Strand pairing and side-chain fit at a bulb-type lectin domain: a design notebook

The target is a bulb-type lectin domain-containing protein from Bacteroidota, and the binder is a 63-residue minibinder.

Target sequence: MYAWVVENTDAGRNFVAKIWKNGSGTSLTTGKAVARSVFVSGTDVYVAGYEYNGTHQVATVWKNGVTIPLSNGTSDMFANSVFVYGTDVYVAGREEVGPVYFAKIWKNGVLTTSANQLPLFGSYFHICK

Starting binder sequence: MKITIEAEDFEGNEVEEILEESSDLKYLQISQDEDGVHIHIVLKDGSEILYDYKDLKKITVEQ

Computed backbone of the complex, before any changes:
Amino acid sequence: MYAWVVENTDAGRNFVAKIWKNGSGTSLTTGKAVARSVFVSGTDVYVAGYEYNGTHQVATVWKNGVTIPLSNGTSDMFANSVFVYGTDVYVAGREEVGPVYFAKIWKNGVLTTSANQLPLFGSYFHICK
Amino acid sequence: MKITIEAEDFEGNEVEEILEESSDLKYLQISQDEDGVHIHIVLKDGSEILYDYKDLKKITVEQ
């Protein structure tokens, strides 16, 4: 049995995702990571968010504490939503280049969609409801 | 299954929600958008529970 927690830190809006197993807590993210979405299915916990690499925000998924970067860190990218259907993991997010935003969708870690720039609110989508 | 939620509602109040169910969790999703934080809980018996908050402070899932 385990529990996980998303906590808001006062020190600049850094949310920390952690997992507790048998009374021992393990962070699901590292460093300057920010968690934006969580999906729990069976024993699997997926966290979507982003992590600063020293230059850019890297869109990232953590599966049971294992870091899976979604972008190569050459621009600012953010994962905002994660959903799992069957064996497929879907992530919605965005790329920011100056004032321009591009909607992004990853399937199983592979970028599948890059939409035209628009100010985006709520890049989350429902796949199975 | 037990889920504990600590959150801020849309009136700015700190709230705590405790969900205890006999059915097992099928899946749980947490997402954030311009309208707040959304928690979608789906149980193996097919029931669904939806929570919407201004902000999420902490959620604990025990299974």
């Amino acid at each position: 049995m385990y529990a996980w927690v998303v906590e808001n830190t006062d020190a600049g809006r850094n949310f920390v995702a952690k997992i507790w197993k048998n009374g021992s807590g393990t962070s699901l993210t590292t460093g300057k990571a920010v968690a934006r979405s969580v999906f729990v299915s069976g024993t699997d916990v997926y966290v979507a968010g982003y992590e600063y690499n020293g230059t850019h925000q890297v869109a990232t998924v953590w599966k049971n504490g294992v870091t899976i970067p979604l972008s190569n860190g050459t621009s600012d990218m953010f994962a905002n939503s994660v959903f799992v259907y069957g064996t497929d993991v879907y992530v919605a997010g965005r790329e920011e280049v100056g004032p321009v935003y591009f909607a992004k969708i990853w399937k199983n870690g592979v970028l599948t969609t890059s939409a035209n720039q628009l100010p985006l609110f709520g890049s989350y989508f429902h796949i199975c409801k | 299954m037990k889920i504990t939620i600590e959150a801020e509602d849309f009136e700015g109040n700190e709230v705590e929600e405790i969900l205890e169910e006999s059915s097992d969790l099928k899946y749980l999703q947490i997402s954030q958008d311009e309208d707040g934080v959304h928690i979608h809980i789906v149980l193996k018996d097919g029931s669904e529970i939806l929570y919407d908050y201004k902000d999420l402070k902490k959620i604990t899932v025990e299974q």

The site poses a mixed chemical problem. Target strands offer greasy side chains (W4, V6, F15, V38, F39) beside polar and charged ones (N8, R13, R36, S81), along with backbone groups that want hydrogen-bonding partners. A binder must cover the first, satisfy the second and pair with the third. The starting binder does this with two strands. On strand 3, Y27, L28, Q29 and I30 lie along target residues S37 to S41 and reach V82 and F83. On strand 5, K58 and V61 meet target V5 and W4. Structures and effects here are all computed, each effect resting on a structure prediction model's interface score; none is a laboratory measurement.

1. I30M changes the middle of binder strand 3. The I30M mutant's predicted grip on the target is tighter than before, and M30 enters the working design. I30 lies against target V38, and its backbone hydrogen-bonds to S37 and V38. M30 keeps every one of these contacts, so they do not account for the gain. Methionine is also nonpolar but longer and more flexible, which may let it settle better on this greasy patch.

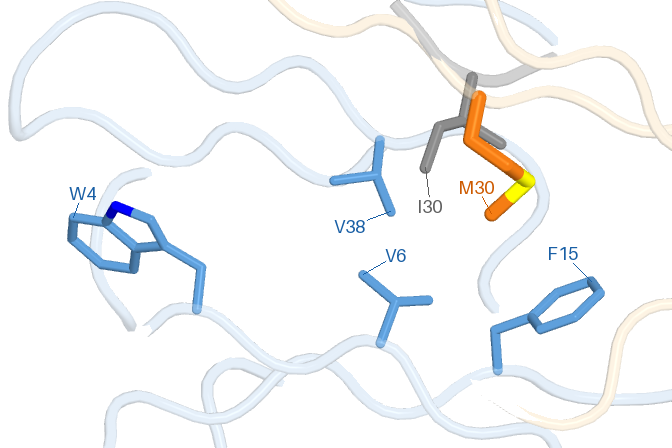
Close-up of the I30M mutation near target W4, V6, F15 and V38, with the old side chain gray, the new one orange and the target's residues blue. Each close-up shows one of several predicted models, with close polar atoms joined by dashes; some don't hold up in repeat predictions, and the text doesn't count them.

2. Mutant D33H, H38Q, L50V, with changes on binder strands 3, 4 and 5; the predicted target binding is diminished, and the working design stands. None of the three original side chains has a steady target contact, and of the replacements only H33 grazes the target, at R13. Elsewhere, binder Y27 loses target S41, and the backbone of Q32 loses a hydrogen bond to R36. One possible reason is that D33H removes a negative charge near the positive R13, but the three mutations are not separated.

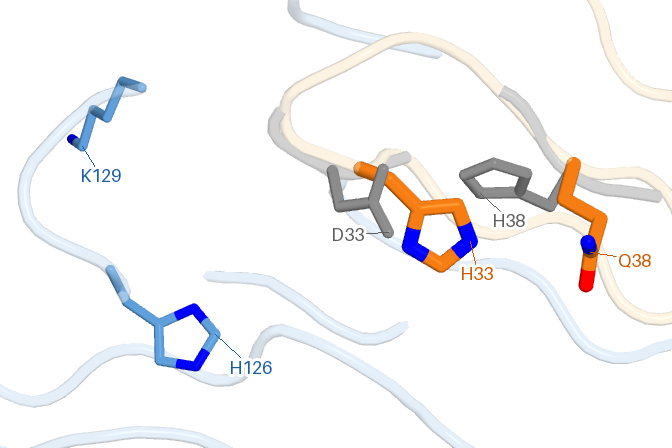
Close-up of the D33H and H38Q mutations, with target H126 and K129 drawn.

3. Note on Q32V, E34D, L50I, at the end of binder strand 3, the loop after it, and strand 5: the trio is predicted to improve affinity for the target, and all three mutations are carried forward. Q32 touches target F15 and pairs with R36 through its backbone. V32 touches R13, F15 and R36 but keeps only part of that backbone bonding. D34 now rests against K129, which E34 does not reach; opposite charges may help there. Residue 50 has no steady contact before or after. Which mutation matters is unresolved.

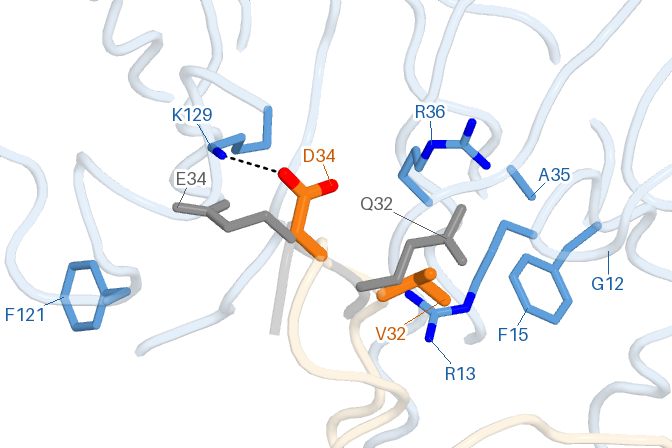
Close-up of the Q32V and E34D mutations, with target R13, F15, R36 and K129 among the residues drawn.

4. I59V trims one carbon from a side chain on binder strand 5. Following I59V, the target is expected to be bound about as well as by the working design, which therefore keeps I59. The isoleucine lies against target V6. The valine gives up that side-chain contact, while its backbone gains a hydrogen-bonded pairing with V6. The loss and the gain may roughly cancel. Both residues are greasy and branched, so the chemistry hardly changes.

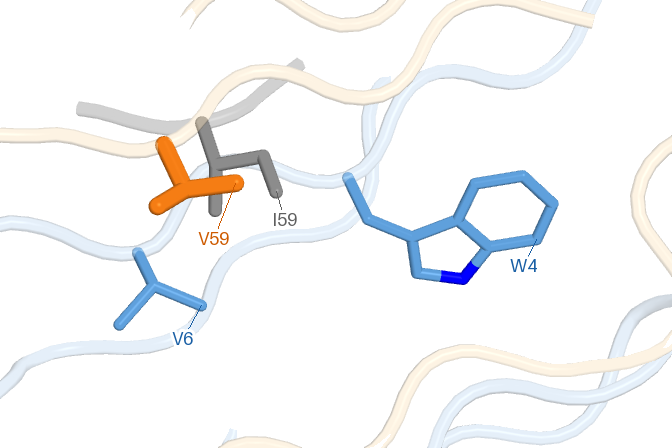
Close-up of the I59V mutation, with target W4 and V6 drawn.

5. The V32Q, I59V, V61F mutant is built from the working design, restoring glutamine on binder strand 3 and changing two residues on strand 5. Toward the target, it is predicted to be the stronger binder, and it becomes the working design. Q32 keeps V32's contacts with R13, F15 and R36, adds a hydrogen bond to N8 and regains a backbone one to R36. V59 now meets W4 and pairs with V6. V61 only grazes Y2 and A3, whereas F61 covers Y2 and W4 and pairs with W4's backbone. An aromatic ring plausibly suits these aromatic neighbors. I59V was neutral alone, but the shares of the other two, or of the combination, remain unknown.

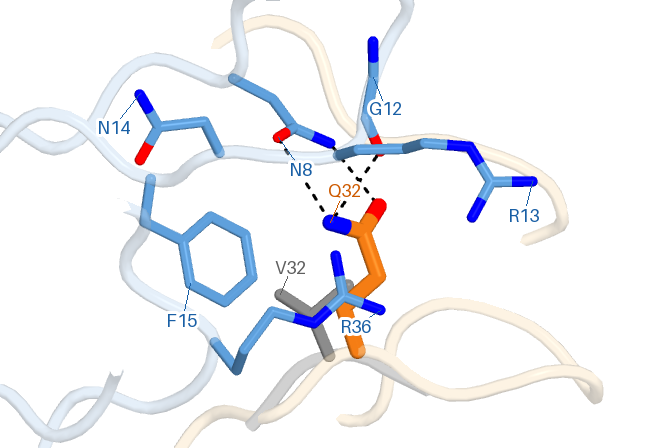
Close-up of the V32Q mutation, with target N8, R13, F15 and R36 among the residues drawn.

6. L28V shortens a greasy side chain on binder strand 3. The L28V mutant's predicted grip on the target is far looser than before, so L28 stays. L28 lies against target W4 and pairs with V40 through its backbone, and V28 does both as well. The one listed loss is next door, where binder M30 no longer touches F15. Valine's smaller size may leave W4 less well covered, but the contacts explain little of so large a drop.

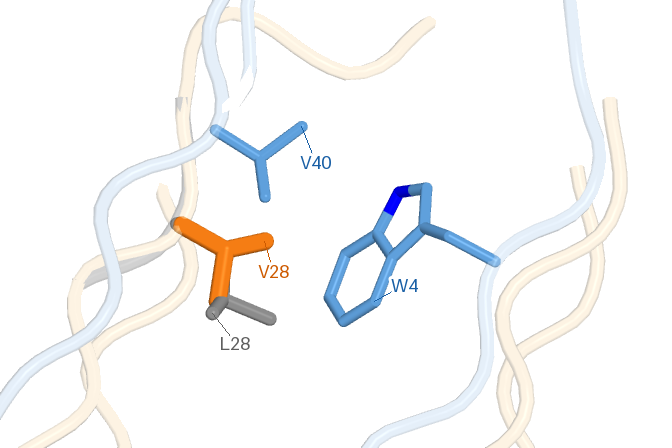
Close-up of the L28V mutation, with target W4 and V40 drawn.

7. Mutant L25Q, Q29V, D55Y, altering a binder loop, strand 3 and strand 5; the predicted target binding is greatly diminished, and none of it is kept. Q29 lies on target F39 and hydrogen-bonds to S81 and to the backbone of V82; V29 retains only F39. D55 gives up its hydrogen bond to N8, and Y55 rests on G12 instead. L25's slight contact with W4 and V40 disappears. M1 gains T43 and V45, while M30 loses V6 and F15. Valine cannot replace glutamine's side-chain hydrogen bonds, a likely part of the cost, though the mutations are not separated.

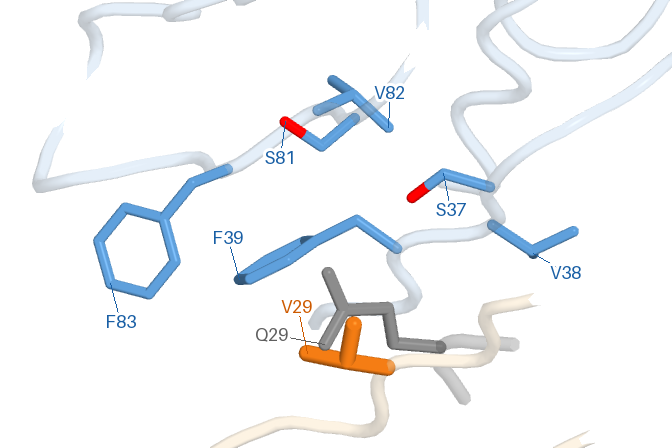
Close-up of the Q29V mutation, with target F39, S81, V82 and F83 among the residues drawn.

8. Note on E14K, Q29V, Q32E, one mutation on binder strand 2 and two on strand 3: together they are predicted to weaken affinity for the target severely, and the working design is unchanged. E14 has no steady contact to lose. Q29 and Q32 supply the polar links to S81, V82, N8 and R36. The model cannot place this mutant reliably, so its new contacts cannot be read. Losing Q29's side-chain hydrogen bonds may contribute, but E32 would bring a negative charge toward positive R13 and R36, so simple charge matching does not explain the failure.

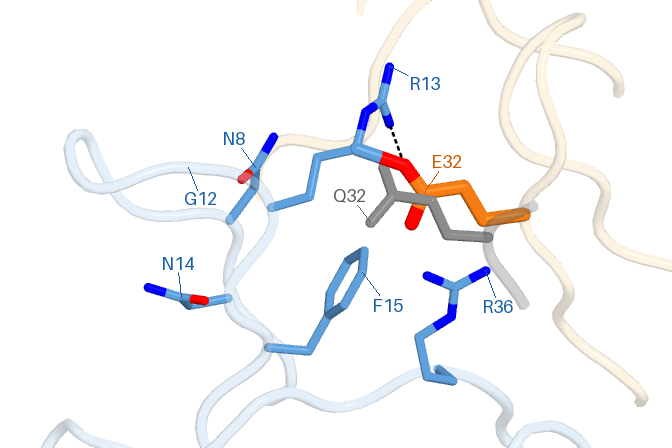
Close-up of the Q32E mutation, with target N8, R13, F15 and R36 among the residues drawn.

9. M30Q, K58W, T60M changes one residue on binder strand 3 and two on strand 5. Following these mutations, the target is expected to be bound far worse than by the working design, which remains in place. M30 touches V6, F15 and V38. Q30 keeps F15 and gains a hydrogen bond to V38's backbone, but loses the side-chain contacts with V6 and V38. W58 keeps E7 without V5, and M60 still meets V5. Q32 loses N8, while D55 gains a salt bridge with R13. A polar side chain among greasy neighbors is a plausible cost, though not an isolated one.

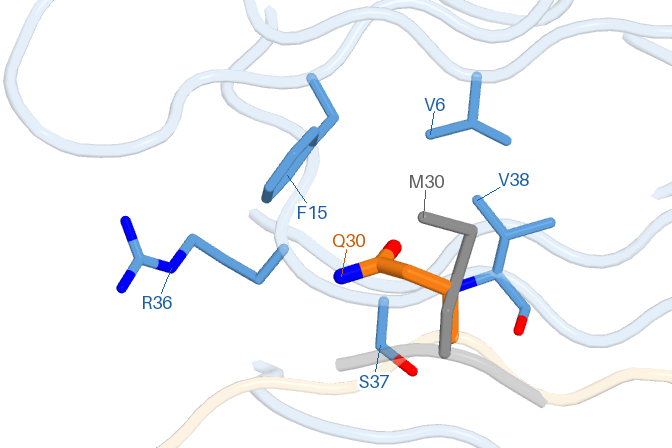
Close-up of the M30Q mutation, with target V6, F15, R36, S37 and V38 drawn.

10. The Y27H, Q32N, K58T mutant is built from the working design, with two changes on binder strand 3 and one on strand 5. Toward the target, it is predicted to be much the weaker binder, and it is set aside. Y27 covers F39, S41 and F83; H27 holds only F39. Q32 reaches N8, R13, F15 and R36; N32 keeps F15 alone. T58 still touches V5 and E7, as K58 does. Both strand 3 replacements are smaller, which may explain their shorter reach, but their separate costs are unknown.

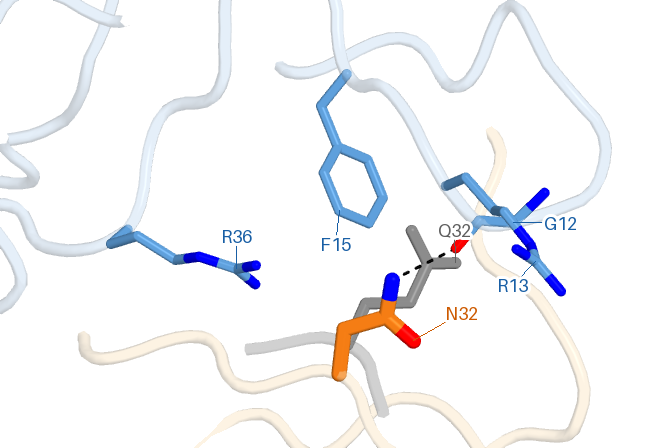
Close-up of the Q32N mutation, the old binder laid onto the new pose, with target G12, R13, F15 and R36 drawn.

11. Q29E, S31K, D55G puts two charged residues on binder strand 3 and removes a side chain from strand 5. This mutant's predicted grip on the target is far looser than before, and the working design holds. E29 still lies on F39 but loses the hydrogen bonds to S81 and V82. K31 keeps S31's contact with S37. G55 has no side chain with which to hold N8, as D55 does. Y27 also loses F83. The missing polar links offer a likely partial reason, without showing which mutation costs most.

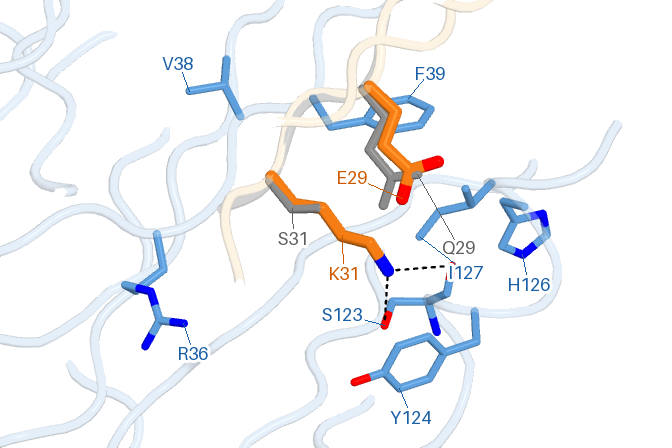
Close-up of the Q29E and S31K mutations, with target R36, V38, F39 and H126 among the residues drawn.

12. Mutant Q29I, a single change on binder strand 3; the predicted target binding is greatly diminished, and Q29 is retained. In the working design, this glutamine lies on F39 and hydrogen-bonds to S81 and to V82's backbone. Isoleucine is greasy and has no polar group to make those side-chain bonds, which is a plausible reason for the drop. The predicted placement is too uncertain for I29's own contacts to be read. Here, at least, the change at position 29 stands alone.

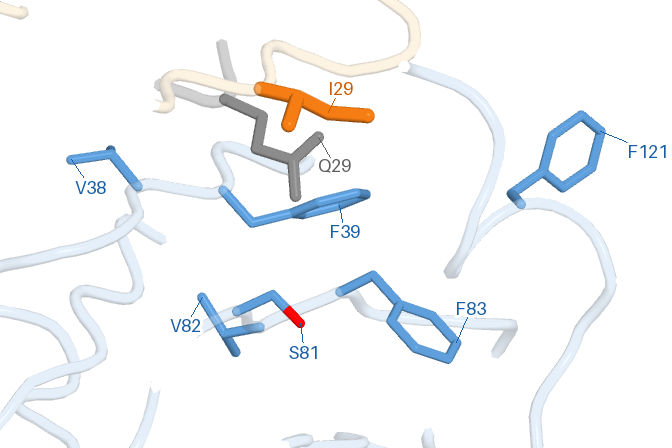
Close-up of the Q29I mutation, with target F39, S81, V82 and F83 among the residues drawn.

13. Note on V59I, which restores the starting residue on binder strand 5: it is predicted to weaken affinity for the target, and V59 stays. V59 touches W4 and pairs with V6 through its backbone. I59 does both and also reaches V6 with its side chain, so the contact list alone would not foretell a loss. The extra carbon may fit less comfortably now that F61 is nearby in the sequence, but that is only an inference.

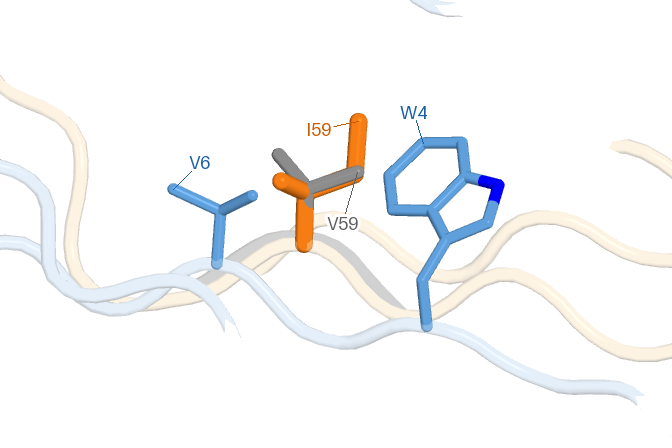
Close-up of the V59I mutation, with target W4 and V6 drawn.

14. M30I, V59I, F61V returns three positions, one on binder strand 3 and two on strand 5, to their starting residues. Following these mutations, the target is expected to be bound far worse than by the working design, which is kept. I30 loses V6 but holds F15 and V38. I59 trades W4 for V6. V61 keeps W4 but loses Y2 and the backbone pairing. Q32 also loses N8 and its paired bonding with R36. The smaller side chain at 61 may cover less aromatic surface, but the three effects are mixed.

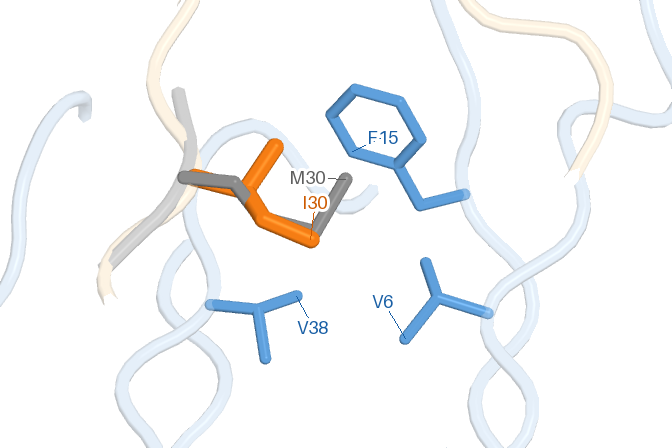
Close-up of the M30I mutation, with target V6, F15 and V38 drawn.

15. The Y27V, L28F, V59W mutant is built from the working design, with two changes on binder strand 3 and one on strand 5. Toward the target, it is predicted to be much the weaker binder, and it is not adopted. V27 keeps F39 but loses S41 and F83. F28 moves from W4 to V40, while W59 touches both W4 and V6. The whole binder shifts, and contacts from M30 to V38, S31 to S37 and Q32 to N8 disappear. Added bulk may be behind the shift, though no single mutation can be blamed.

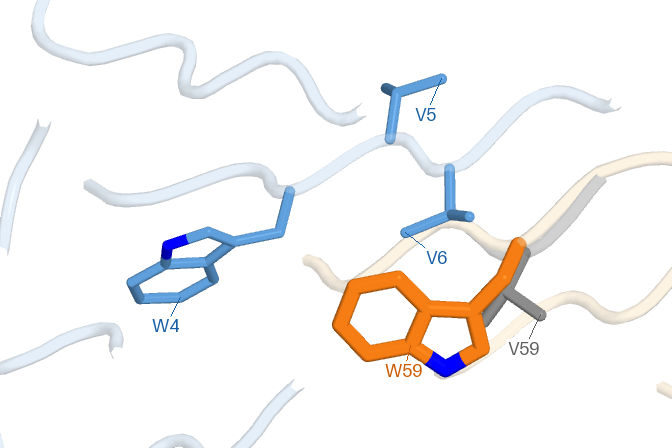
Close-up of the V59W mutation, with target W4, V5 and V6 drawn.

16. M30R, V37A, K57R changes binder strands 3, 4 and 5. This mutant's predicted grip on the target is far looser than before, and the working design is again unchanged. M30's greasy contacts with V6, F15 and V38 vanish, and R30 ends up against R36. A37 loses a faint touch on F15. R57 keeps K57's backbone pairing with N8 and gains a salt bridge with D10. The binder shifts, and Q29 loses F39 and V82. Two positive charges close together at R30 and R36 probably hurt, but the mutations came together.

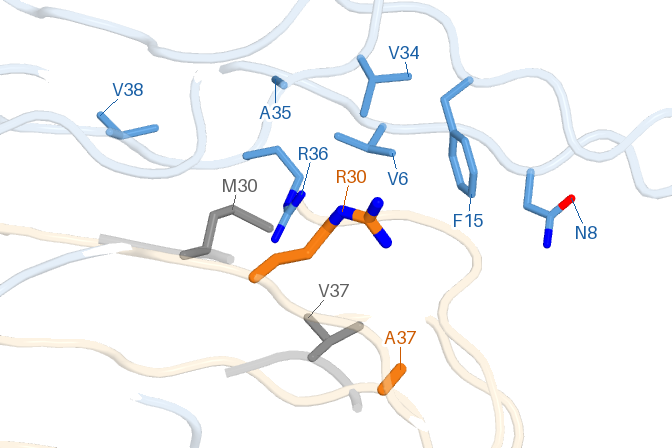
Close-up of the M30R and V37A mutations, with target V6, F15, R36 and V38 among the residues drawn.

The overall best is the working design set by mutant 5, predicted to bind far better than the start. It differs from the start by I30M, E34D, L50I, I59V and V61F.

Final binder sequence: MKITIEAEDFEGNEVEEILEESSDLKYLQMSQDDDGVHIHIVLKDGSEIIYDYKDLKKVTFEQ

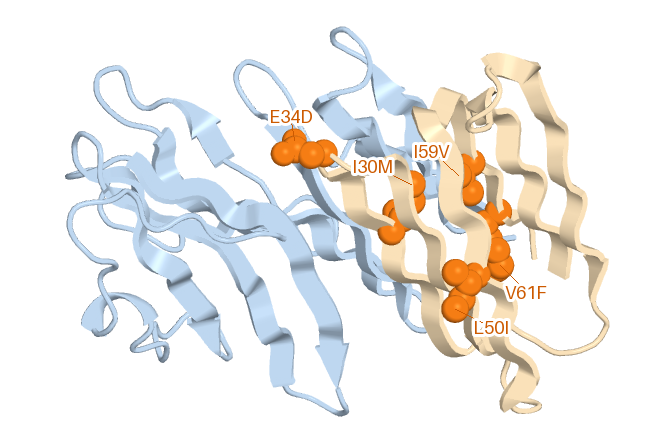
The whole final complex, with the target pale blue, the binder pale orange, and the side chains that differ from the start shown as orange spheres.

What the predictions favor is a binder that lines two strands along the target and gives each position its own kind of side chain. On strand 3, position 29 wants glutamine, which lies on F39 and hydrogen-bonds to S81 and V82; isoleucine fails there alone, and valine and glutamate fail in company. Position 28 wants leucine against W4, since valine alone costs a great deal. Position 30 wants a long, flexible, nonpolar side chain: methionine beats isoleucine alone, while glutamine and arginine appear only in losing combinations. Tyrosine at 27 covers F39, S41 and F83, and its replacements do poorly, though never alone.

Position 32 is less settled. Valine and then glutamine each arrived in an improving group, while glutamate and asparagine came in failing ones; glutamine's links to N8 and R36 make it the reasonable choice. On strand 5, valine suits 59 once phenylalanine is at 61, and that phenylalanine covers Y2 and W4, though its own share is unproven. Aspartate at 55 holds N8, and both of its replacements came in losing groups.

The things to avoid are greasy substitutes for Q29, a shortened L28, and polar or positive groups at 30, where the neighbors are greasy and R36 is close. Extra contacts are no guarantee either: I59 gains one and is still predicted to bind worse.